Interviewer: The target is DNA-directed RNA polymerase subunit Rpo4 from Archaea.

Target sequence: MAKIKRMDPITTAEARTLLEREEENLNTFQEDVLRYLRKFSKLGEEKAKELVERLEKDFNIDKYVAVQIVNIMPEDVNTLKVLLPTGLLISEDTLKKIVDVISEYREK

Starting antibody Fv, numbered sequentially along each of VH and VL: VH: QVQLQESGAEVMKPGASVKISCKATGYTYDGDFMEWVKQRPGHGLEWIGEIVITEGDTYYNEKFKGKATFTADTSSNTAYMQLSSLTSEDSAVYYCARRAPGDPYWGQGTTLTVSS VL: DIELTQSPATLSVTPGDSVSLSCRASQSVRTSLHWYQQKSHESPRLLIKYVDMLESGIPSRFSGSGSGTDFTLSINSVETEDFGMYFCQQVRSNPRTFGGGTKLEIK

Predicted complex (target, then binder):
């Protein structure tokens, strides 16, 4: 049994890419997970990674929260607020900027 | 820390093609977008487009479709822009820029002169 | 394409003056607007991102304001190192576009 050395969050886009690389070797459970990821993943892997890092670096958002935001891709401030942990306070002006940043990465 | 080094200045004749390179060093993470920008006196800055270095995916400003072609070599972390069918309108300084979290990094610029 | 119109084209000032540079968008870019400085023979340098967020290492005499279509870069007490070109850039939609620039020069 392998020991967990570190557990970092990844986006649904990253998880999709990891499973697609091994698609011919997946067990039944992994095939079901891949089917879900293909249906609900909203960004390509590289866009998702960049957006997570931008939220962390430009907006000082914790990585776990940033990954959650990128997985959901909220379209407005109210939806974004729902994703924030209780007690994390971010100004309305900053929330608008985050929504606008997400919009910059959204595929058309 | 991060540095973008572009290839040297070029003097070309009309109708030729040129390939400009942009090598990134000092990166501590994978997955990166490289943007290309054209600057002419009197025309300001024009965004040409972008490439995702690790995936090869490209997006071109419609104005430059057919003119510019982006490629990348992930093993050397180098992006390339080829400009085809050169005219005097293509004489400019060309920048590569890394669209990365935080402060974007810009190459030093490549001066292209197209003269008959 | 979203057009950005900067005014004035040239602004002549004495060090110590305070100035404002205008950038107007042809349609709303919300808060997806950045400001760059470019000195002679140099690459552009990001000053301000998302209207009013100062980049690390940029002096506090620089500030930004505005939203939607009208944006302002302000320099409180211009220093000799501030002379050069200033560009706004929108990143709301592709193609990303730049304003025509404002030249800040010594009077």
């Amino acid at each position: 049994m392998a020991k967990i050395k570190r557990m970092d969050p990844i986006t649904t886009a990253e998880a999709r890419t990891l499973l697609e690389r091994e698609e011919e070797n997946l067990n039944t459970f992994q095939e079901d997970v891949l089917r879900y990821l293909r249906k609900f993943s909203k960004l390509g892997e590289e866009k998702a990674k960049e957006l997570v890092e931008r939220l962390e670096k430009d907006f000082n958002i914790d990585k776990y929260v940033a990954v959650q935001i990128v997985n959901i891709m909220p379209e407005d401030v109210n939806t974004l607020k729902v994703l924030l942990p209780t007690g994390l306070l971010i100004s309305e002006d900053t929330l608008k900027k985050i929504v606008d940043v997400i919009s910059e990465y959204r595929e058309k | 820390q991060v540095q973008l080094q572009e290839s040297g200045a070029e003097v070309m004749k009309p109708g030729a093609s040129v390939k400009i390179s942009c090598k990134a060093t000092g990166y501590t993470y994978d997955g990166d977008f490289m943007e290309w920008v054209k600057q002419r006196p009197g025309h300001g800055l024009e965004w040409i487009g972008e490439i995702v270095i690790t995936e090869g995916d490209t997006y071109y400003n419609e104005k430059f479709k057919g003119k510019a072609t982006f490629t990348a070599d992930t093993s050397s972390n180098t992006a390339y822009m080829q400009l085809s069918s050169l005219t005097s309108e293509d004489s400019a300084v060309y920048y590569c820029a890394r669209r990365a979290p935080g402060d974007p990094y810009w190459g030093q610029g490549t001066t292209l002169t197209v003269s008959s | 394409d979203i057009e950005l119109t900067q005014s004035p084209a040239t602004l002549s000032v004495t060090p110590g003056d305070s100035v404002s540079l205008s950038c107007r968008a042809s349609q709303s870019v919300r808060t997806s607007l950045h400001w760059y400085q470019q000195k002679s023979h140099e690459s552009p340098r990001l000053l301000i991102k998302y209207v009013d967020m100062l980049e690390s290492g940029i002096p506090s005499r620089f500030s930004g304001s505005g939203s939607g279509t009208d944006f302002t870069l302000s320099i409180n007490s211009v220093e000799t190192e501030d002379f050069g070109m200033y560009f706004c850039q929108q990143v709301r939609s592709n193609p990303r576009t730049f304003g025509g620039g404002t030249k800040l020069e010594i009077k």

Designer: All structures and binding effects here are predicted by computation, not measured in a laboratory.

Interviewer: Does VH Y59I make the antibody less effective at binding the target?

Designer: No, it is predicted to be more effective, and this mutant becomes the reference. Neither tyrosine nor isoleucine at this CDR-H2 position holds a steady contact with the target, so the contacts don't explain the gain.

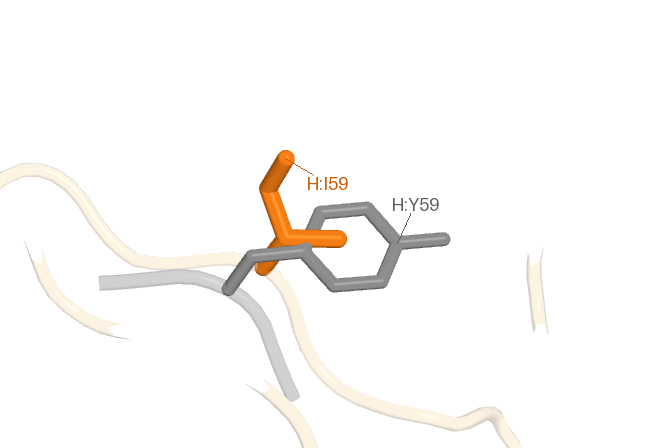
VH Y59I, with the old side chain gray and the new one orange; target residues, blue in these close-ups, are too distant to be drawn here. Throughout, dashed lines are the polar contacts of just the one model drawn; only those that persist from model to model count as bonds in the text.

Interviewer: What consequence does VH G102K have for binding?

Designer: Essentially none is predicted, so the reference stays. Gly102 in CDR-H3 only grazes target Asp58. The lysine lies against target Glu53, and VH Ala100 gains a backbone hydrogen bond to target Arg54, but these additions bring no clear advantage.

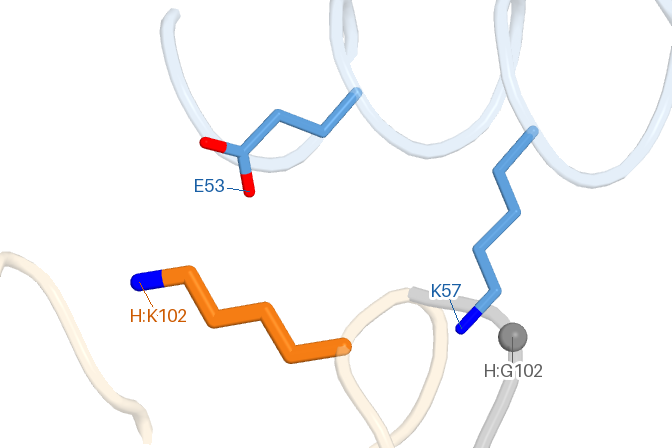
VH G102K near target Glu53 and Lys57, with the old binder laid onto the new pose.

Interviewer: Is the VL M53E mutant likely to gain or lose affinity?

Designer: Likely to lose a great deal. Met53 in CDR-L2 rests against target Asp58, Phe59 and Lys97, while the mutant has no reliable predicted pose. Glutamate probably suits this spot poorly because it puts a negative charge beside an aspartate and an aromatic ring.

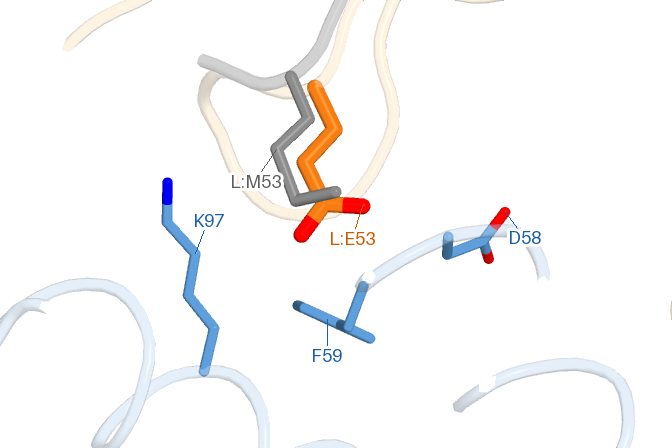
VL M53E laid onto the earlier pose, with target Asp58, Phe59 and Lys97.

Interviewer: True or false: VH A100Y binds less tightly than the reference.

Designer: False; predicted binding is roughly equal, and we keep the alanine. In CDR-H3, Ala100 brushes target Arg54, and the tyrosine merely brushes target Lys57. The large ring seems to find little to engage.

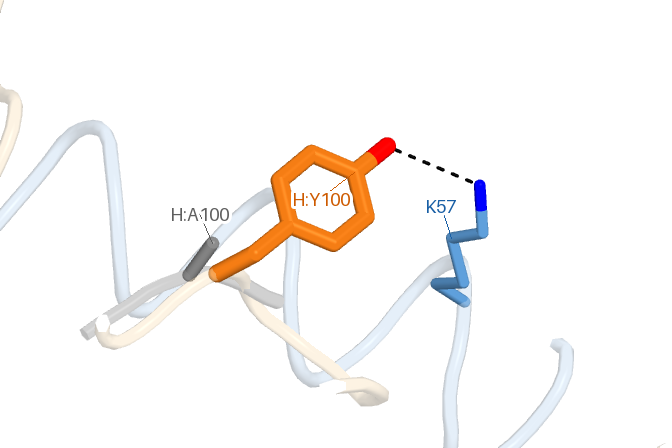
VH A100Y with target Lys57.

Interviewer: Does VH R99V make binding less effective?

Designer: Yes, far less effective in the prediction. Arg99 in CDR-H3 forms a salt bridge with target Glu50, despite lying near the positive target Arg54. Valine has neither the reach nor the charge for that bridge, which may be why the mutant cannot be placed with confidence.

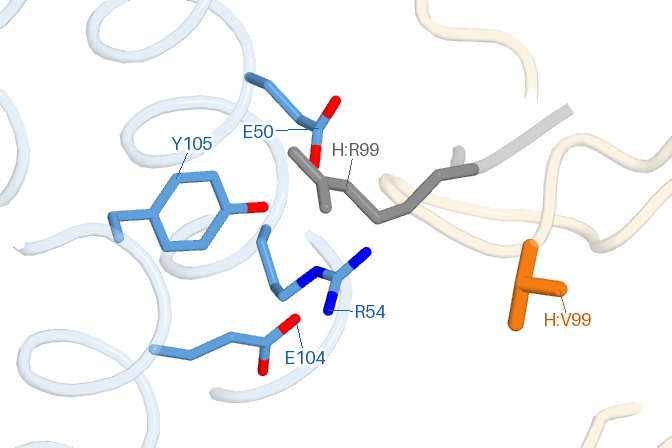
VH R99V laid onto the earlier pose, with target Glu50, Arg54, Glu104 and Tyr105.

Interviewer: What does VL K49R do to binding?

Designer: Binding is predicted to weaken. Lys49, a framework residue, sits snugly against target Asp58 and forms a salt bridge with it. Arginine keeps the bridge but loses the close fit and brings its charge near target Arg54. That repulsion may make even this conservative replacement costly.

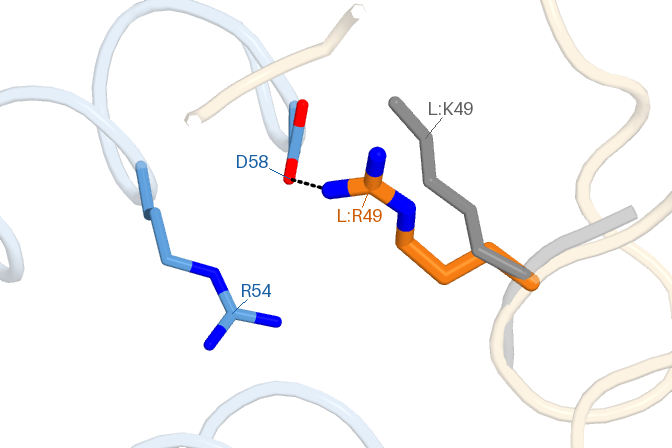
VL K49R with target Arg54 and Asp58.

Interviewer: Would you expect VL M53V to gain or lose affinity?

Designer: I would expect a loss. Valine keeps methionine's contact with target Lys97 but no longer reaches Asp58 or Phe59. VL Tyr50 picks up Phe59 and VL Ser32 gains a hydrogen bond to target Glu104, while VL Tyr50 and Arg96 lose their hydrogen bond and salt bridge to that glutamate. Taken with M53E, this suggests the position needs both length and nonpolar character.

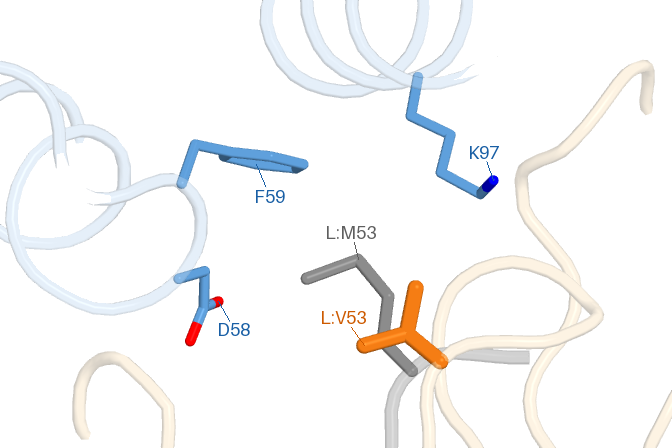
VL M53V with target Asp58, Phe59 and Lys97.

Interviewer: True or false: VH D30T binds less tightly than the reference.

Designer: False; computed binding is about equal, so the reference stands. Asp30 in CDR-H1 lies near the like charge of target Glu46. Threonine removes that pairing and hydrogen-bonds to target Glu53. Both changes look helpful, and the contacts don't explain the lack of a gain.

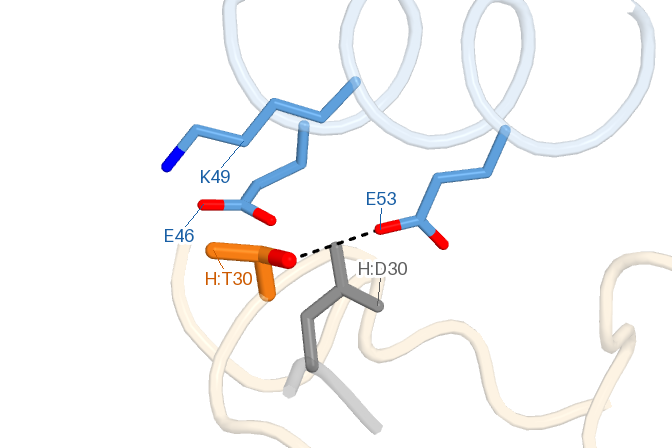
VH D30T with target Glu46, Lys49 and Glu53.

Interviewer: Does VL R92P render the antibody less effective?

Designer: Yes, predicted binding is weaker. Arg92 in CDR-L3 hydrogen-bonds to target Ser103, whereas proline has no donor and makes no lasting contact. VL Tyr50 also gains contact with target Phe59 but loses its bond to Glu104, and VL Met53 leaves target Asp58. The cost may therefore extend beyond the replaced residue.

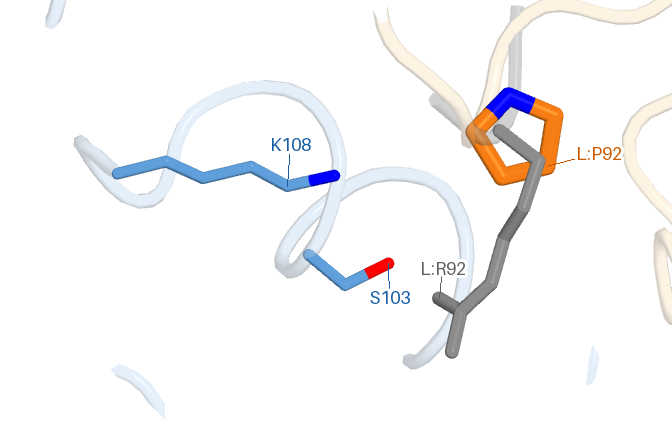
VL R92P with target Ser103 and Lys108.

Interviewer: What is the consequence of VL T31N?

Designer: Binding is predicted to become much weaker, with no dependable pose. Thr31 in CDR-L1 leans on target Lys97 and hydrogen-bonds to target Asp100 through both backbone and side chain. Asparagine is polar too, but its different shape probably cannot reproduce that arrangement.

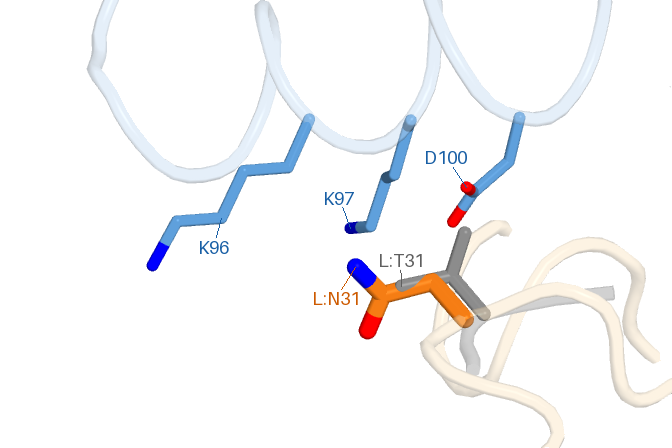
VL T31N with target Lys96, Lys97 and Asp100.

Interviewer: Assess whether VL S32R is likely to gain or lose affinity.

Designer: Likely to lose heavily. In the reference, this CDR-L1 serine only skims target Asp100. Arginine might seem a good match for the nearby acidic residues, yet no convincing pose emerges. My inference is that there is too little room for it against the target helix.

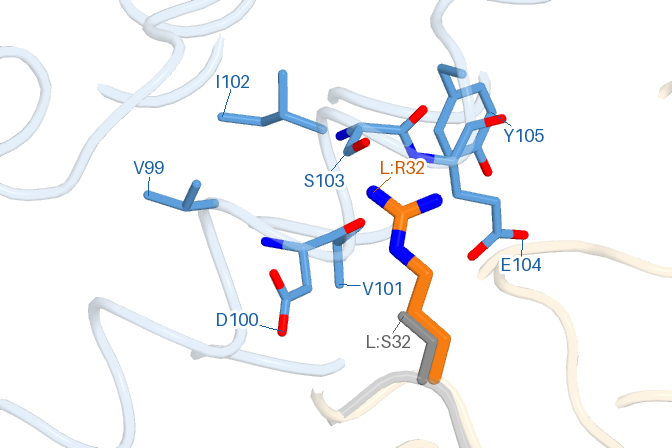
VL S32R laid onto the earlier pose, with target residues Val99 through Tyr105.

Interviewer: True or false: VH E55Y binds less tightly than the reference.

Designer: True, far less tightly by prediction, and the pose becomes uncertain. Glu55 in CDR-H2 lies against target Glu46 despite their shared charge. Removing that repulsion looks attractive, so the contacts offer no clear explanation, though the ring may be too bulky.

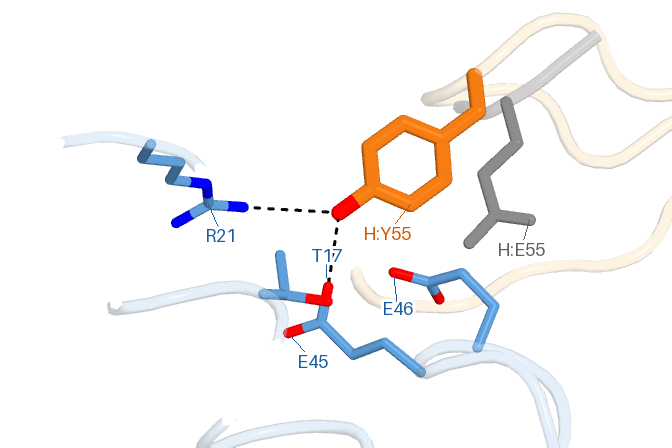
VH E55Y with target Thr17, Arg21, Glu45 and Glu46.

Interviewer: Does VL V91S make the antibody less effective at binding?

Designer: No, it is predicted to be more effective, and this mutant is the new reference. Val91 in CDR-L3 presses a nonpolar side chain against target Glu104, while serine gives it a hydrogen bond. VL Ser32 also gains a hydrogen bond to Glu104 and VL Tyr50 settles against it, although VL Arg96 loses its salt bridge there. A cluster of hydroxyls appears to suit this carboxylate.

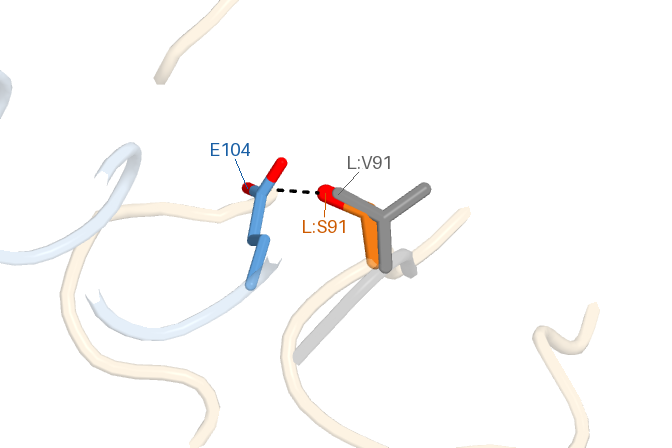
VL V91S with target Glu104.

Interviewer: What consequence does VH F33I have?

Designer: Binding becomes weaker in the prediction. Phe33 in CDR-H1 spans target Lys47 and Glu50, but isoleucine reaches only Lys47. VH Glu50 gains a salt bridge to that lysine and VL Lys49 fits closer to target Asp58, while VL Tyr50 loses a hydrogen bond to target Arg54. The gains apparently cannot make up for that bond and the ring's broad surface.

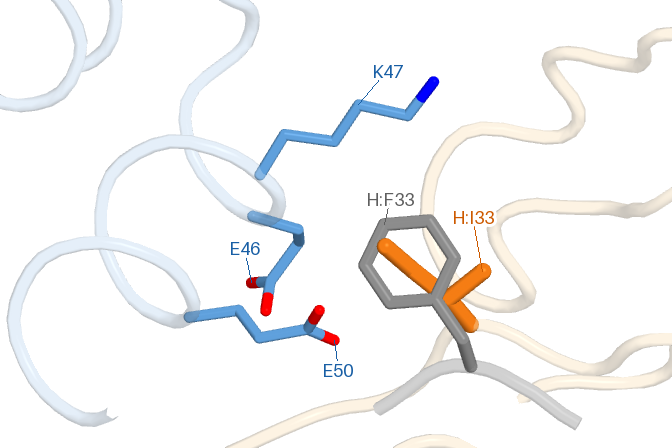
VH F33I with target Glu46, Lys47 and Glu50.

Interviewer: Is VH P101K likely to gain or lose affinity?

Designer: Likely to gain, and it becomes the reference. Pro101 in CDR-H3 touches target Glu53, Arg54 and Lys57; lysine keeps Glu53 and Lys57. VH Phe33 now reaches target Glu46, and VH Asp103 forms a salt bridge with Lys57, though it also nears the negative target Asp58. The lysine makes no salt bridge itself, so the benefit may come from letting the loop settle differently.

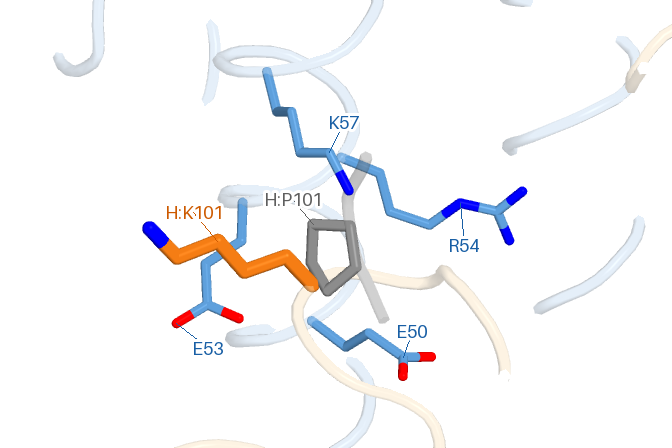
VH P101K with target Glu50, Glu53, Arg54 and Lys57.

Interviewer: True or false: VH I59V binds less tightly than the reference.

Designer: False; predicted binding is much the same, and isoleucine stays. It now has a glancing contact with target Lys47, and valine has no steady one. Either branched side chain seems acceptable at this edge of the interface.

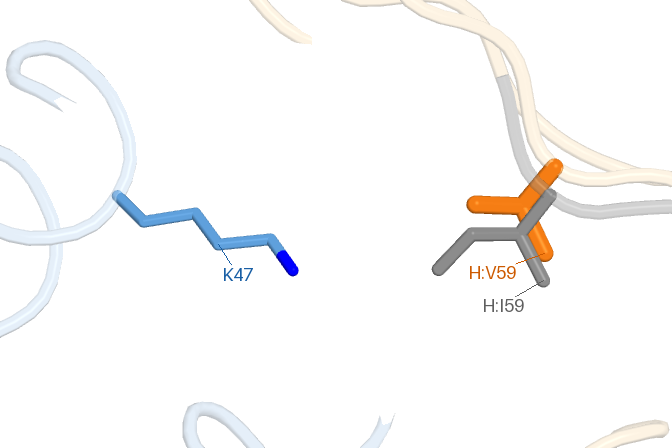
VH I59V with target Lys47.

Interviewer: Does VL Y50D make binding less effective?

Designer: Yes, it is predicted to be far less effective, with no trustworthy pose. Tyr50 in CDR-L2 hydrogen-bonds to target Arg54 and Glu104 and nestles among those residues, Lys97 and Val101. Aspartate probably leaves a gap while bringing negative charge toward Glu104.

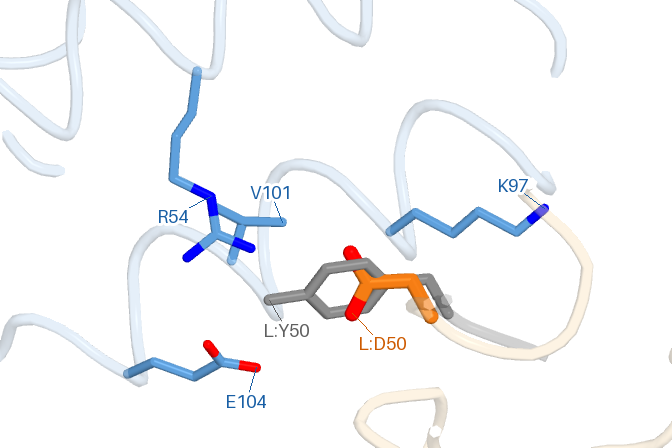
VL Y50D laid onto the earlier pose, with target Arg54, Lys97, Val101 and Glu104.

Interviewer: Which design is best overall?

Designer: The one carrying VH Y59I, VL V91S and VH P101K. It is predicted to bind far better than the start, with a confidently modelled interface.

Final sequence: VH: QVQLQESGAEVMKPGASVKISCKATGYTYDGDFMEWVKQRPGHGLEWIGEIVITEGDTIYNEKFKGKATFTADTSSNTAYMQLSSLTSEDSAVYYCARRAKGDPYWGQGTTLTVSS VL: DIELTQSPATLSVTPGDSVSLSCRASQSVRTSLHWYQQKSHESPRLLIKYVDMLESGIPSRFSGSGSGTDFTLSINSVETEDFGMYFCQQSRSNPRTFGGGTKLEIK

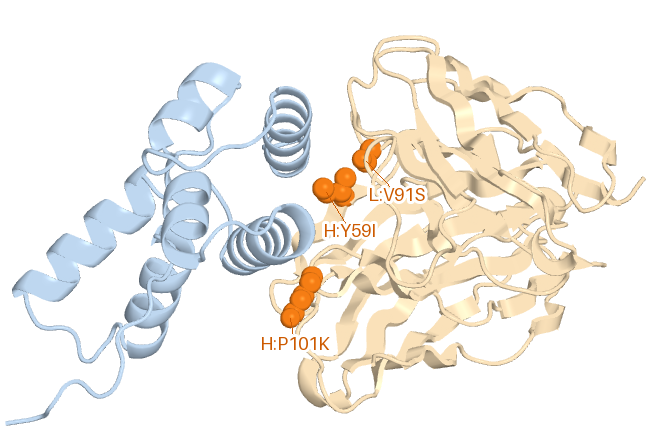
The final complex, target pale blue and binder pale orange, with side chains that differ from the start as orange spheres.

Interviewer: What does this target want from a binder?

Designer: The predictions favor matching charges and close fit along two helical stretches. On the stretch from target Glu46 to Phe59, they favor an aromatic ring at VH 33, arginine at VH 99 for Glu50, and lysine at VL 49 for Asp58. Lysine is preferred to proline at VH 101, with VH Asp103 pairing with target Lys57.

On the stretch from target Lys97 to Glu104, they favor small hydroxyl side chains: VL Thr31 for Asp100, and VL Ser32 and Ser91 for Glu104. VL Arg92 supplies a hydrogen bond to target Ser103. Bridging both stretches are the large ring of VL Tyr50 and the long, nonpolar VL Met53.

They disfavor shortening those bridging residues or making them acidic, and adding bulk at VL 32 or VH 55. The replacements at VH 30, 100 and 102 make little predicted difference, so an extra contact alone is no promise of tighter binding.